# Nanobody mutations at the surface of a Clostridioides difficile endonuclease

The surface covered by the starting nanobody comprises a β-strand of the *Clostridioides difficile* endonuclease, the loop and helix that follow it, and a loop near the C-terminus. All structures and effects described here come from computational prediction, with nothing measured in a laboratory.

Target sequence: MYFTYIIRCKDDSLYTGYTSNIVRRMNEHKLGINSKYTRAKGFEKLEVYFVTNTKSNAMKLEYYIKKLTRNKKLSIIKTQVYL

Starting nanobody: EVQLVESGGGLVQPGGSLRLSCAASDYTFSNYRVGWYRQAPGKGREFVAAIIVGDFTDYADSVKGRFTISRDNSKNTVYLQMNSLRAEDTAVYYCAARGARPGSYEYWGQGTQVTVSS

Structure prediction before any mutation:
């Protein structure tokens, strides 16, 4: 089971990633471990996550979300849409 | 409260086809991840397929190429087209739906029986 997620940083930026372990990965982001982006920007919260059965689909979904404009990402968060 | 109703199960011969439907009473169903799971007698529940908003689909290896999941948002319904059915596909099929926010509740239907037998 894999997870594609969007987190909000303290500077209000959005970061997209994927992981096999959402709890561990959020703890890493909170501590600024293994992510240069959230170490620099500060972790604020996990906004949404999407569950996939395969790593391949988690990576494809991450790529899809990363290409979206900020407004599209905010729309996903606001509507709580499960992609 | 979201209520999910599966339909379309039945008895079919090997190599046959069935289409399962999962309908919801809640207008927001189109925003949920909707998945199909199955449970054969004496076995644990296993993942079959899921549809994610934005046309992303996810399949178990055992059904890939034979099953197709799709969504009709105008009817608030998700379909599982099952082709080339085999005896090992015999199970109770459940749909489940869940939102993307952490801590979201997962809703389950009551299940529909699919039996593949000569």
């Amino acid at each position: 089971m894999y997870f594609t997620y969007i987190i909000r940083c303290k500077d209000d930026s959005l970061y997209t990633g994927y992981t096999s372990n959402i709890v561990r990965r959020m703890n890493e982001h909170k501590l600024g471990i293994n992510s240069k982006y959230t170490r620099a920007k500060g972790f604020e919260k996990l906004e949404v996550y999407f569950v996939t059965n395969t790593k391949s689909n988690a990576m494809k979904l991450e790529y899809y979300i990363k290409k979206l404009t900020r407004n599209k990402k905010l729309s996903i968060i606001k509507t709580q849409v499960y992609l | 409260e979201v209520q999910l109703v599966e339909s379309g199960g039945g008895l079919v011969q090997p190599g046959g086809s069935l289409r399962l439907s999962c309908a919801a009473s809640d207008y927001t169903f189109s925003n949920y991840r909707v998945g199909w799971y199955r449970q054969a007698p004496g076995k644990g529940r296993e993942f079959v397929a899921a549809i994610i908003v934005g046309d992303f689909t996810d399949y178990a290896d055992s059904v890939k190429g034979r099953f197709t999941i799709s969504r009709d948002n105008s009817k608030n319904t998700v379909y599982l087209q099952m082709n080339s059915l085999r005896a090992e596909d015999t199970a109770v099929y459940y749909c489940a739906a869940r939102g993307a926010r952490p801590g979201s509740y997962e809703y389950w239907g009551q299940g529909t029986q699919v039996t593949v037998s000569s």

Residues are numbered sequentially along each chain, without an antibody numbering scheme. Every mutation is in the nanobody, and each step is compared with the template, the best design up to that point.

## CDR2 and the target helices

Step 1 combines Phe56Tyr/Thr57Ile/Pro102Glu. In CDR2, Phe56 packs against target Lys60, Leu61 and Tyr64, and the Thr57 backbone hydrogen-bonds to target Asn57; in CDR3, Pro102 rests on target Leu46 and Tyr49. The variant ranks far worse and is dropped. It has no reliable pose, so the loss cannot be traced to one mutation.

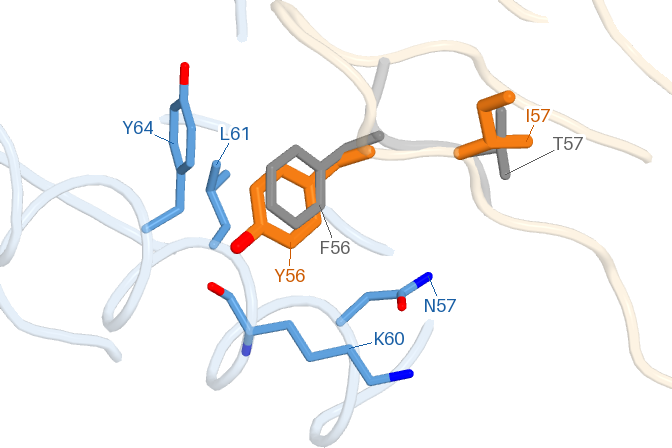
Phe56Tyr/Thr57Ile laid onto the template's pose near target Asn57, Lys60, Leu61 and Tyr64, with old side chains gray, new ones orange and target residues blue. The close-ups each come from a single predicted structure, whose polar contacts are dashed; a bond that most other predictions lack is treated as absent in the text.

Step 2, Val53Leu, alters a CDR2 residue with no lasting hold on the target. The mutation is predicted to strengthen binding and enters the template. Leu53 reaches target Phe50, Tyr64, Ile65 and Ile76, while neighboring Ile52 gains contact with that same Phe50. The longer side chain probably fills a hydrophobic space beyond the reach of valine.

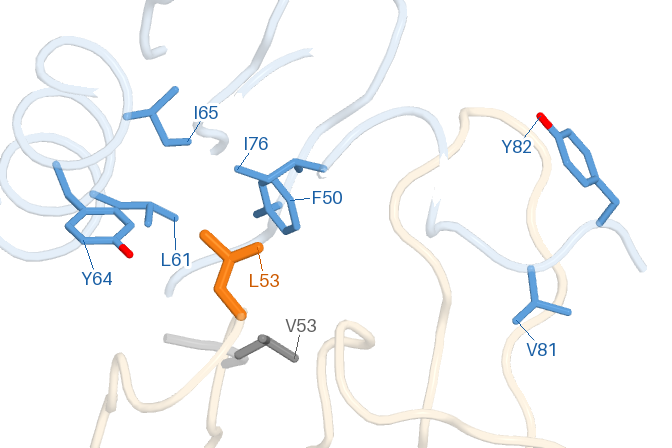
Val53Leu among target Phe50, Leu61, Tyr64, Ile65 and Ile76.

Step 3 is Asp58Thr. Asp58 lies against target Thr52, Asn53 and Asn57, hydrogen-bonding to Asn57 and the Asn53 backbone. A much weaker binder is expected, and aspartate stays. Thr58 keeps only packing against target Asn57, suggesting that its short side chain cannot replace the carboxylate as a hydrogen-bond acceptor.

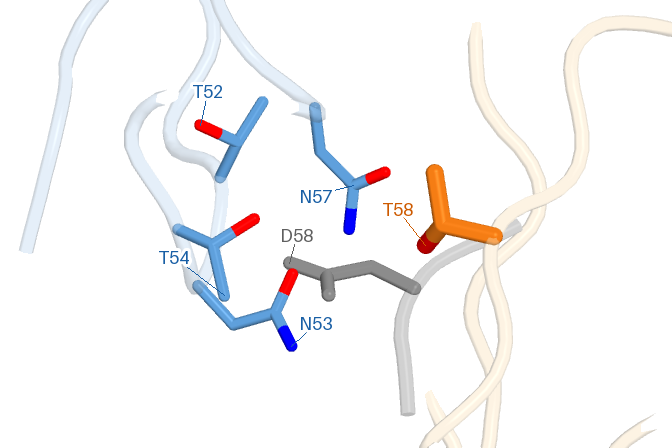
Asp58Thr beside target Thr52, Asn53 and Asn57.

In step 4, Asp55Val replaces a CDR2 residue that makes no consistent target contact. The variant ranks about level with the template and is not adopted. Val55 meets target Tyr64, but Leu53 loses that ring and Ala100 loses its packing on target Gln80, so the changes may cancel.

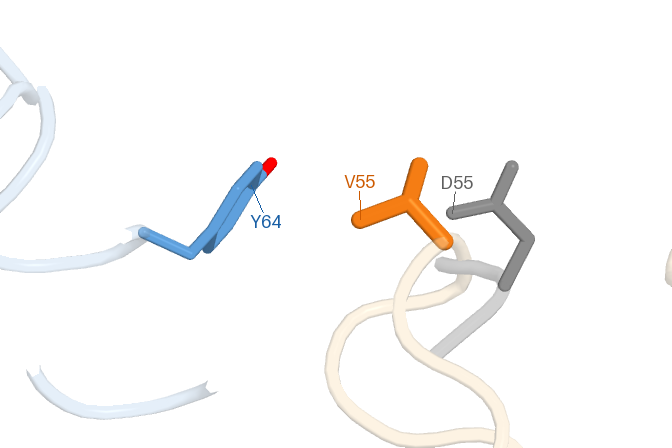
Asp55Val beside target Tyr64.

## The strand edge and its flanks

Step 5, Arg101Ile, changes a CDR3 residue that packs against target Gln80 and hydrogen-bonds to the backbone of target Ile77. It ranks worse and is set aside. Ile101 touches target Gln80 and Val81 but has no side-chain donor, and Arg98 loses its hold on target Tyr49. The lost polar contacts plausibly outweigh the added packing.

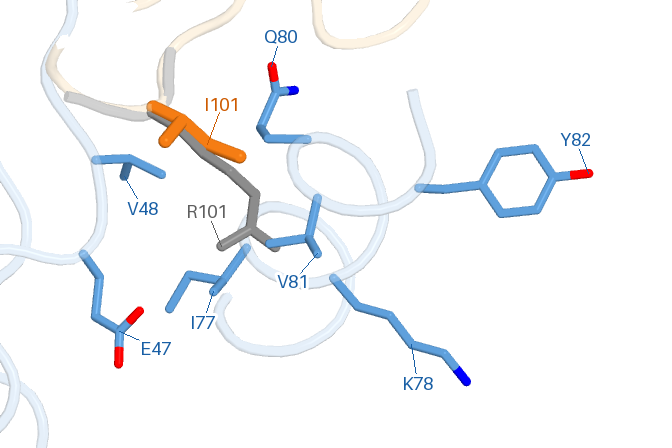
Arg101Ile near target Ile77, Gln80 and Val81.

Step 6 introduces Phe56Ile where the ring now lies on target Asn57, Lys60 and Leu61. Binding is predicted to weaken, so phenylalanine remains. Ile56 touches the same residues, but Ile52 loses target Phe50 and Leu61, despite some gains elsewhere. A broad ring may seat CDR2 better than a branched side chain.

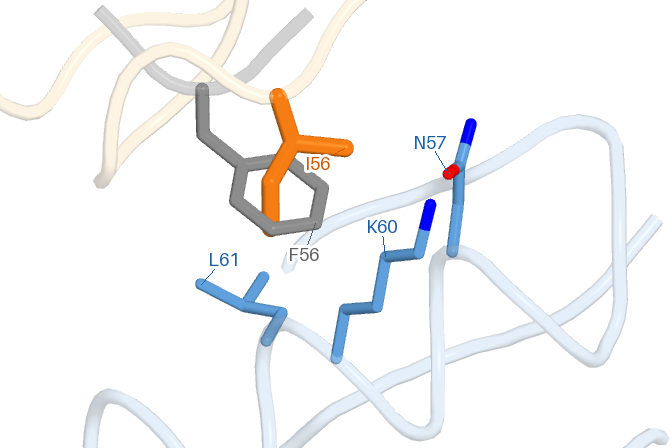
Phe56Ile against target Asn57, Lys60 and Leu61.

Step 7 joins Thr28Arg/Arg101Ser/Pro102Trp. Thr28 in CDR1 has no regular partner, Arg101 engages target Ile77 and Gln80, and Pro102 sits on target Leu46 and Tyr49. The combination ranks far worse and is discarded. No dependable pose emerges, and the individual effects remain unresolved.

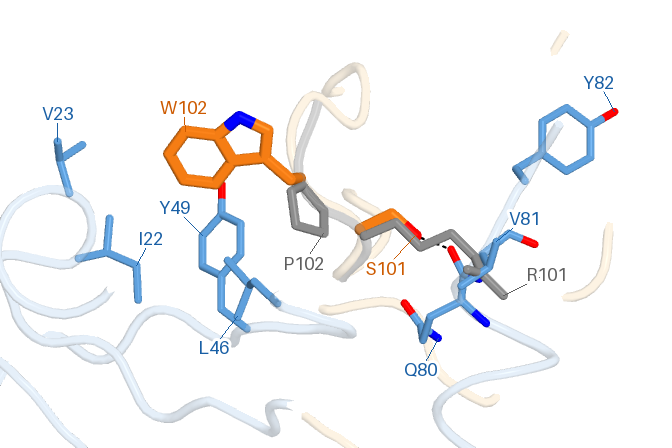
Arg101Ser/Pro102Trp with target Leu46, Tyr49, Gln80, Val81 and Tyr82.

Step 8 is Ala100Thr. Ala100 in CDR3 nestles against target Val48, Phe50 and Gln80, and its backbone hydrogen-bonds to target Gln80 and the main chain of target Tyr49. The mutation is predicted to weaken binding greatly and is not kept. The complex cannot be modelled with confidence; a β-branched side chain may fit poorly so close to the strand.

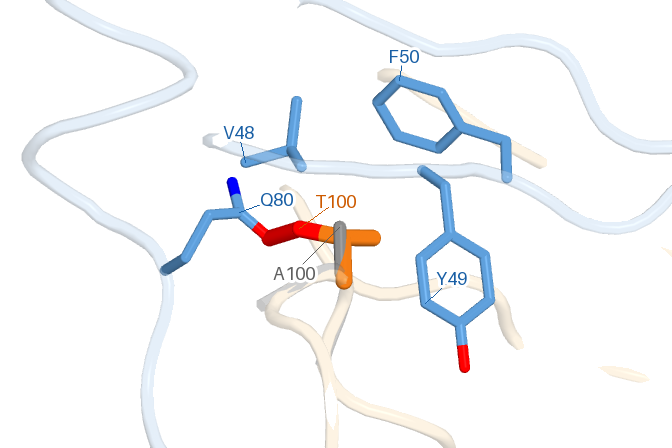
Ala100Thr beside target Val48, Tyr49, Phe50 and Gln80.

Step 9, Arg33Pro, replaces a CDR1 residue that packs against target Val51 and hydrogen-bonds to its backbone. This variant ranks far worse and is rejected. Its placement is uncertain, but proline cannot donate that bond and may also distort the nanobody's backbone.

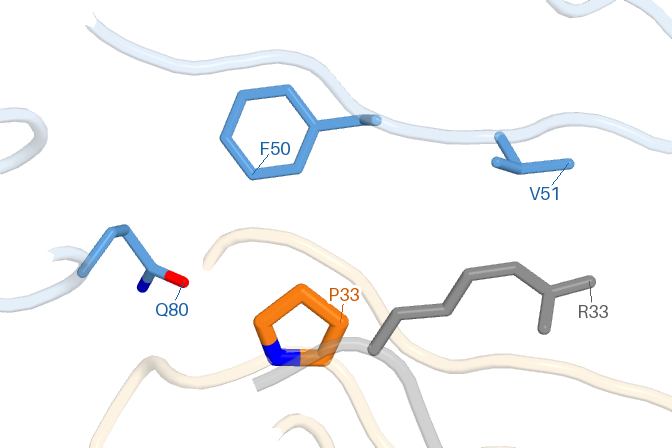
Arg33Pro near target Phe50, Val51 and Gln80.

Step 10 makes Ala100Pro, at the alanine that contacts target Val48, Tyr49, Phe50 and Gln80. The result is expected to be a much stronger binder and becomes the template. Pro100 gives up target Gln80 but keeps Val48, Phe50 and the backbone bond to Tyr49, and adds Ile76 and Thr79. Nanobody Tyr32 now engages target Thr79 and the Gln80 backbone, and Val2 reaches target Tyr82. The compact ring probably fills the site and steadies CDR3 in a way threonine cannot.

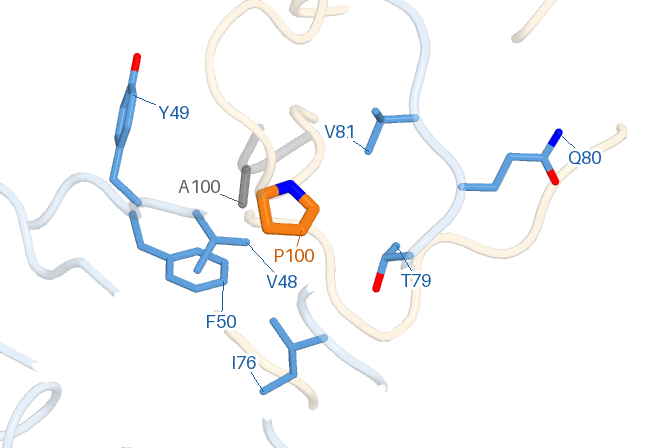
Ala100Pro among target Val48, Tyr49, Phe50, Ile76 and Thr79.

In step 11, Pro102Lys replaces the ring lying on target Leu46, Glu47 and Tyr49. The design ranks far worse, leaving the template unchanged. No credible pose is obtained. Although lysine could in principle pair with the target glutamate, proline's shape and rigidity seem to matter more.

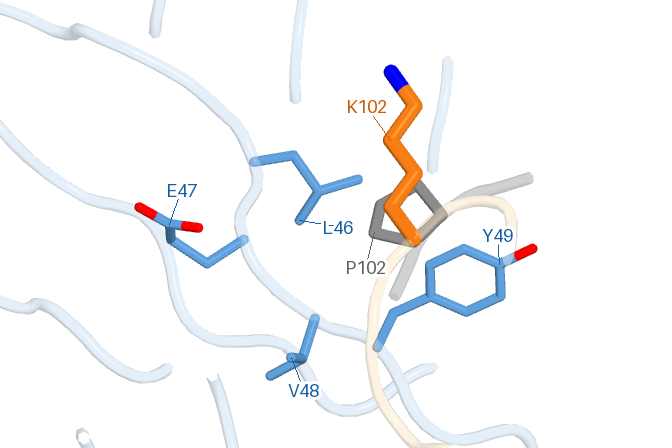
Pro102Lys beside target Leu46, Glu47, Val48 and Tyr49.

## The helical face and the C-terminal loop

Step 12 is Phe56His, where phenylalanine covers target Asn57, Lys60, Leu61 and Tyr64. It is predicted to weaken binding sharply and is dropped. His56 retains all but Asn57, while Arg33 loses target Val51 and Ile52 loses target Phe50. Together with the isoleucine result, this suggests a need for a ring that is both large and nonpolar.

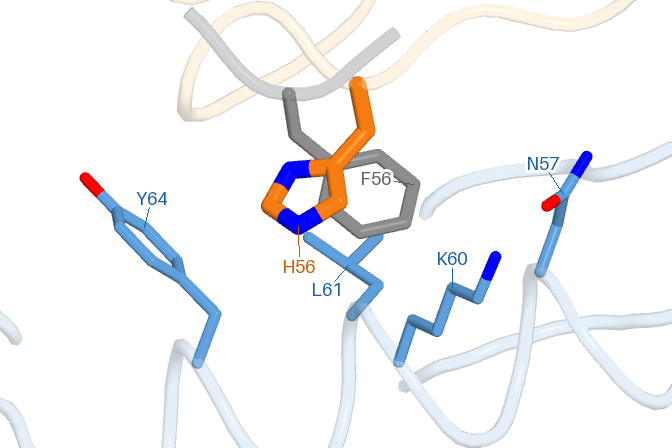
Phe56His against target Asn57, Lys60, Leu61 and Tyr64.

Step 13 combines Tyr32Ile/Tyr59Asn/Tyr107Trp. Tyr32 packs against target Thr79 and Val81 and hydrogen-bonds to the Gln80 backbone, Tyr59 grazes target Asn53 and Asn57, and Tyr107 leans on target Tyr82. The variant ranks worse and is not retained. Ile32 only brushes target Thr79 and Val81, Asn59 is marginal, and Trp107 shifts to target Val81. Losing the Tyr32 bond may contribute, although this step does not isolate it.

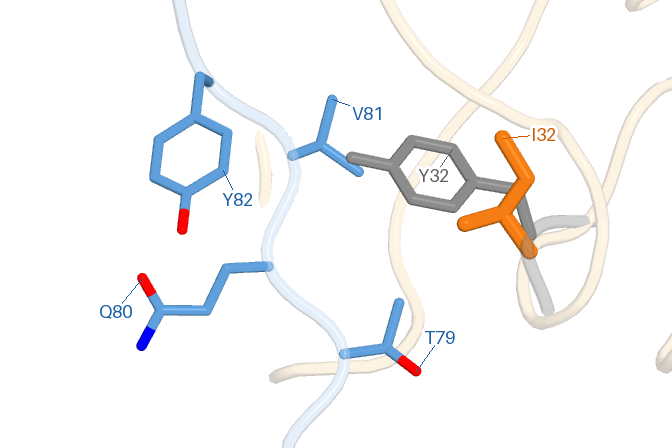
Tyr32Ile near target Thr79, Gln80, Val81 and Tyr82.

Step 14 introduces Asn31Arg/Pro100Val/Ser104Asn. Asn31 in CDR1 packs against and hydrogen-bonds to target Thr79, Pro100 occupies its site on the target strand, and Ser104 skims target Val81, Tyr82 and Leu83. The expected binder is far weaker, and the template stands. There is no trustworthy pose to inspect. Valine is β-branched like the earlier threonine at position 100, but the other mutations could also be responsible.

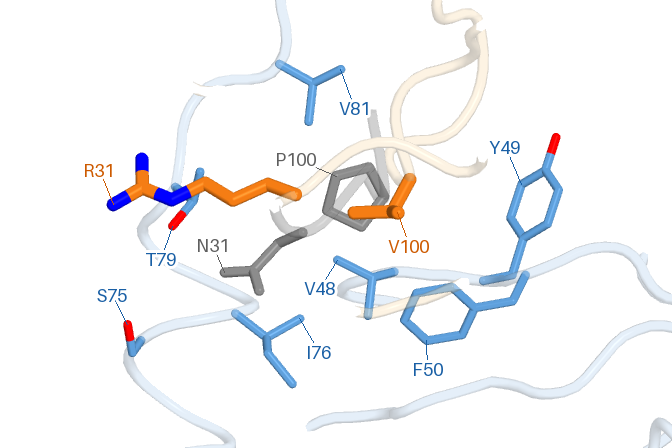
Asn31Arg/Pro100Val with target Val48, Tyr49, Phe50, Ile76 and Thr79.

Step 15, Asn31Tyr, changes only that asparagine bonded to target Thr79. It ranks far worse and is discarded. Tyr31 spreads over target Ser75, Ile76 and Thr79 without the hydrogen bond; Pro100 loses target Ile76, and the Leu53 backbone loses its bond to target Tyr64. The bulky ring appears to disturb neighboring contacts.

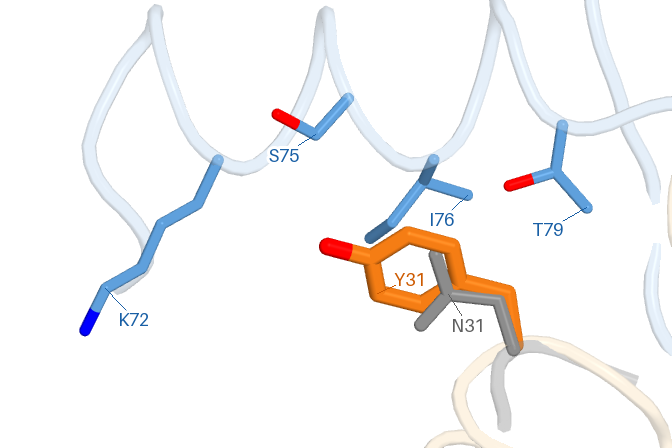
Asn31Tyr beside target Lys72, Ser75, Ile76 and Thr79.

Step 16 joins Phe56Tyr/Pro100Phe/Tyr105Met. Phe56 covers the target helix around Leu61, Pro100 packs against target Val48, Phe50, Ile76 and Thr79, and Tyr105 pairs its backbone with that of target Tyr82. Binding is predicted to weaken greatly, so none is kept. The pose is unresolved; crowding at position 100 is one possible cause among these changes.

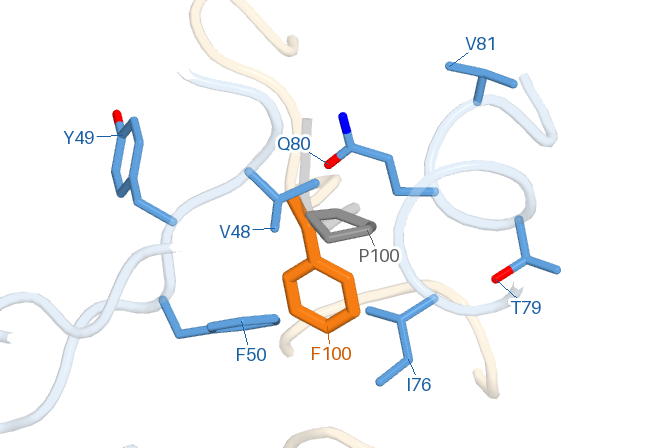
Pro100Phe among target Val48, Tyr49, Phe50, Ile76 and Thr79.

## Around target Tyr64 and Tyr82

Step 17 makes Tyr27Phe/Asp55Phe/Tyr107Arg. Tyr27 and Tyr107 both touch target Tyr82, while Asp55 now packs against and hydrogen-bonds to target Tyr64. The combination ranks better and becomes the template. Phe27 keeps target Tyr82, Phe55 lies against target Tyr64, and Arg107 has no persistent contact. Aromatic packing at position 55 may offer more than valine did, but the gain belongs to the combination.

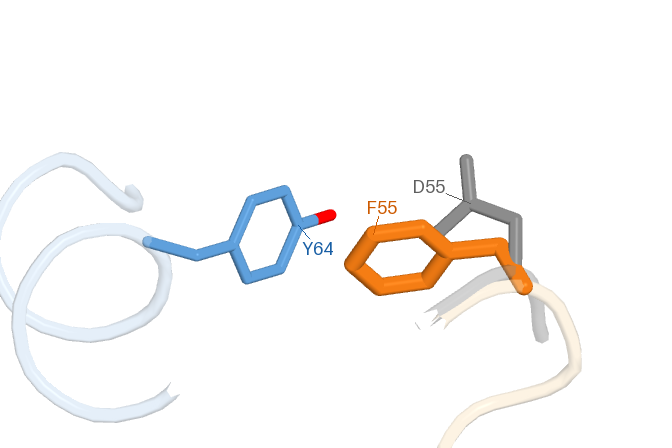
Asp55Phe beside target Tyr64.

Step 18, Phe55Gly, removes the ring resting on target Tyr64. The variant is expected to be a far weaker binder, and Phe55 stays. Gly55 makes no stable contact, and although Phe56 picks up target Tyr64, Ile52 loses target Phe50. Both lost packing and a more flexible CDR2 could account for the decline.

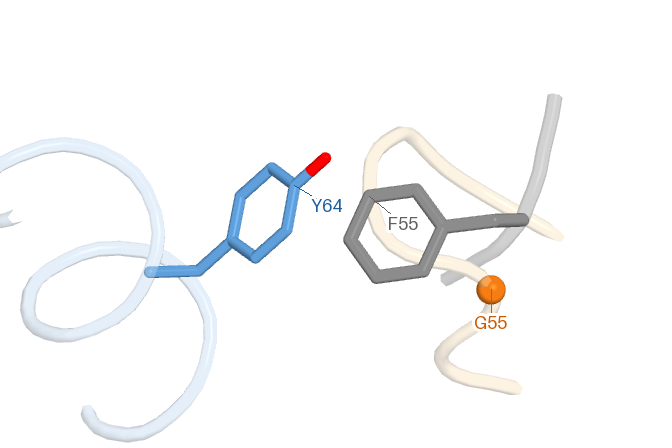
Phe55Gly beside target Tyr64.

## What the target favors

The best design is the template from step 17, carrying Tyr27Phe/Val53Leu/Asp55Phe/Ala100Pro/Tyr107Arg. It ranks far better than the starting nanobody, and its interface is predicted with confidence.

Final nanobody: EVQLVESGGGLVQPGGSLRLSCAASDFTFSNYRVGWYRQAPGKGREFVAAIILGFFTDYADSVKGRFTISRDNSKNTVYLQMNSLRAEDTAVYYCAARGPRPGSYERWGQGTQVTVSS

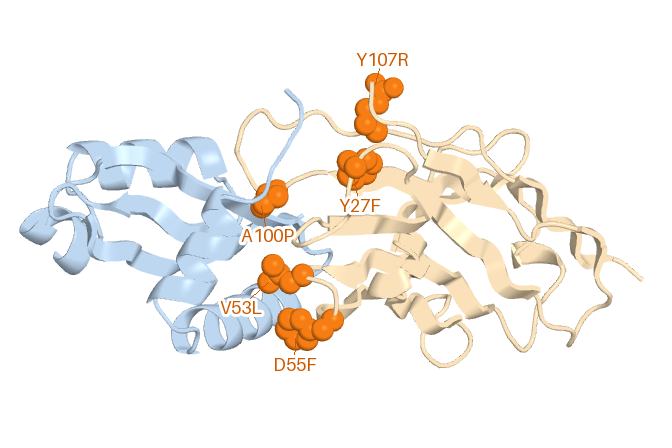
The whole final complex, with the target pale blue, the nanobody pale orange and side chains that differ from the start as orange spheres.

Along the target strand, the predictions favor compact, rigid CDR3 residues: Pro100 against target Val48, Phe50 and Ile76, with its backbone bonded to target Tyr49, and Pro102 over target Leu46, Glu47 and Tyr49. On the helical face they favor hydrophobic CDR2 side chains, with Leu53 reaching target Phe50 and Ile76, Phe56 covering target Lys60 and Leu61, and Phe55 on target Tyr64, although its advantage over aspartate is not isolated.

Around this core, the predictions favor keeping the polar partners: Arg33 for the target Val51 backbone, Asp58 for target Asn53 and Asn57, and Asn31 for target Thr79. Arg101 is preferred to isoleucine, and the Tyr32 bond to the target Gln80 backbone is tentatively worth preserving. The single mutations argue against threonine at nanobody positions 58 and 100, proline at 33, lysine at 102, tyrosine at 31, glycine at 55, and isoleucine or histidine at 56.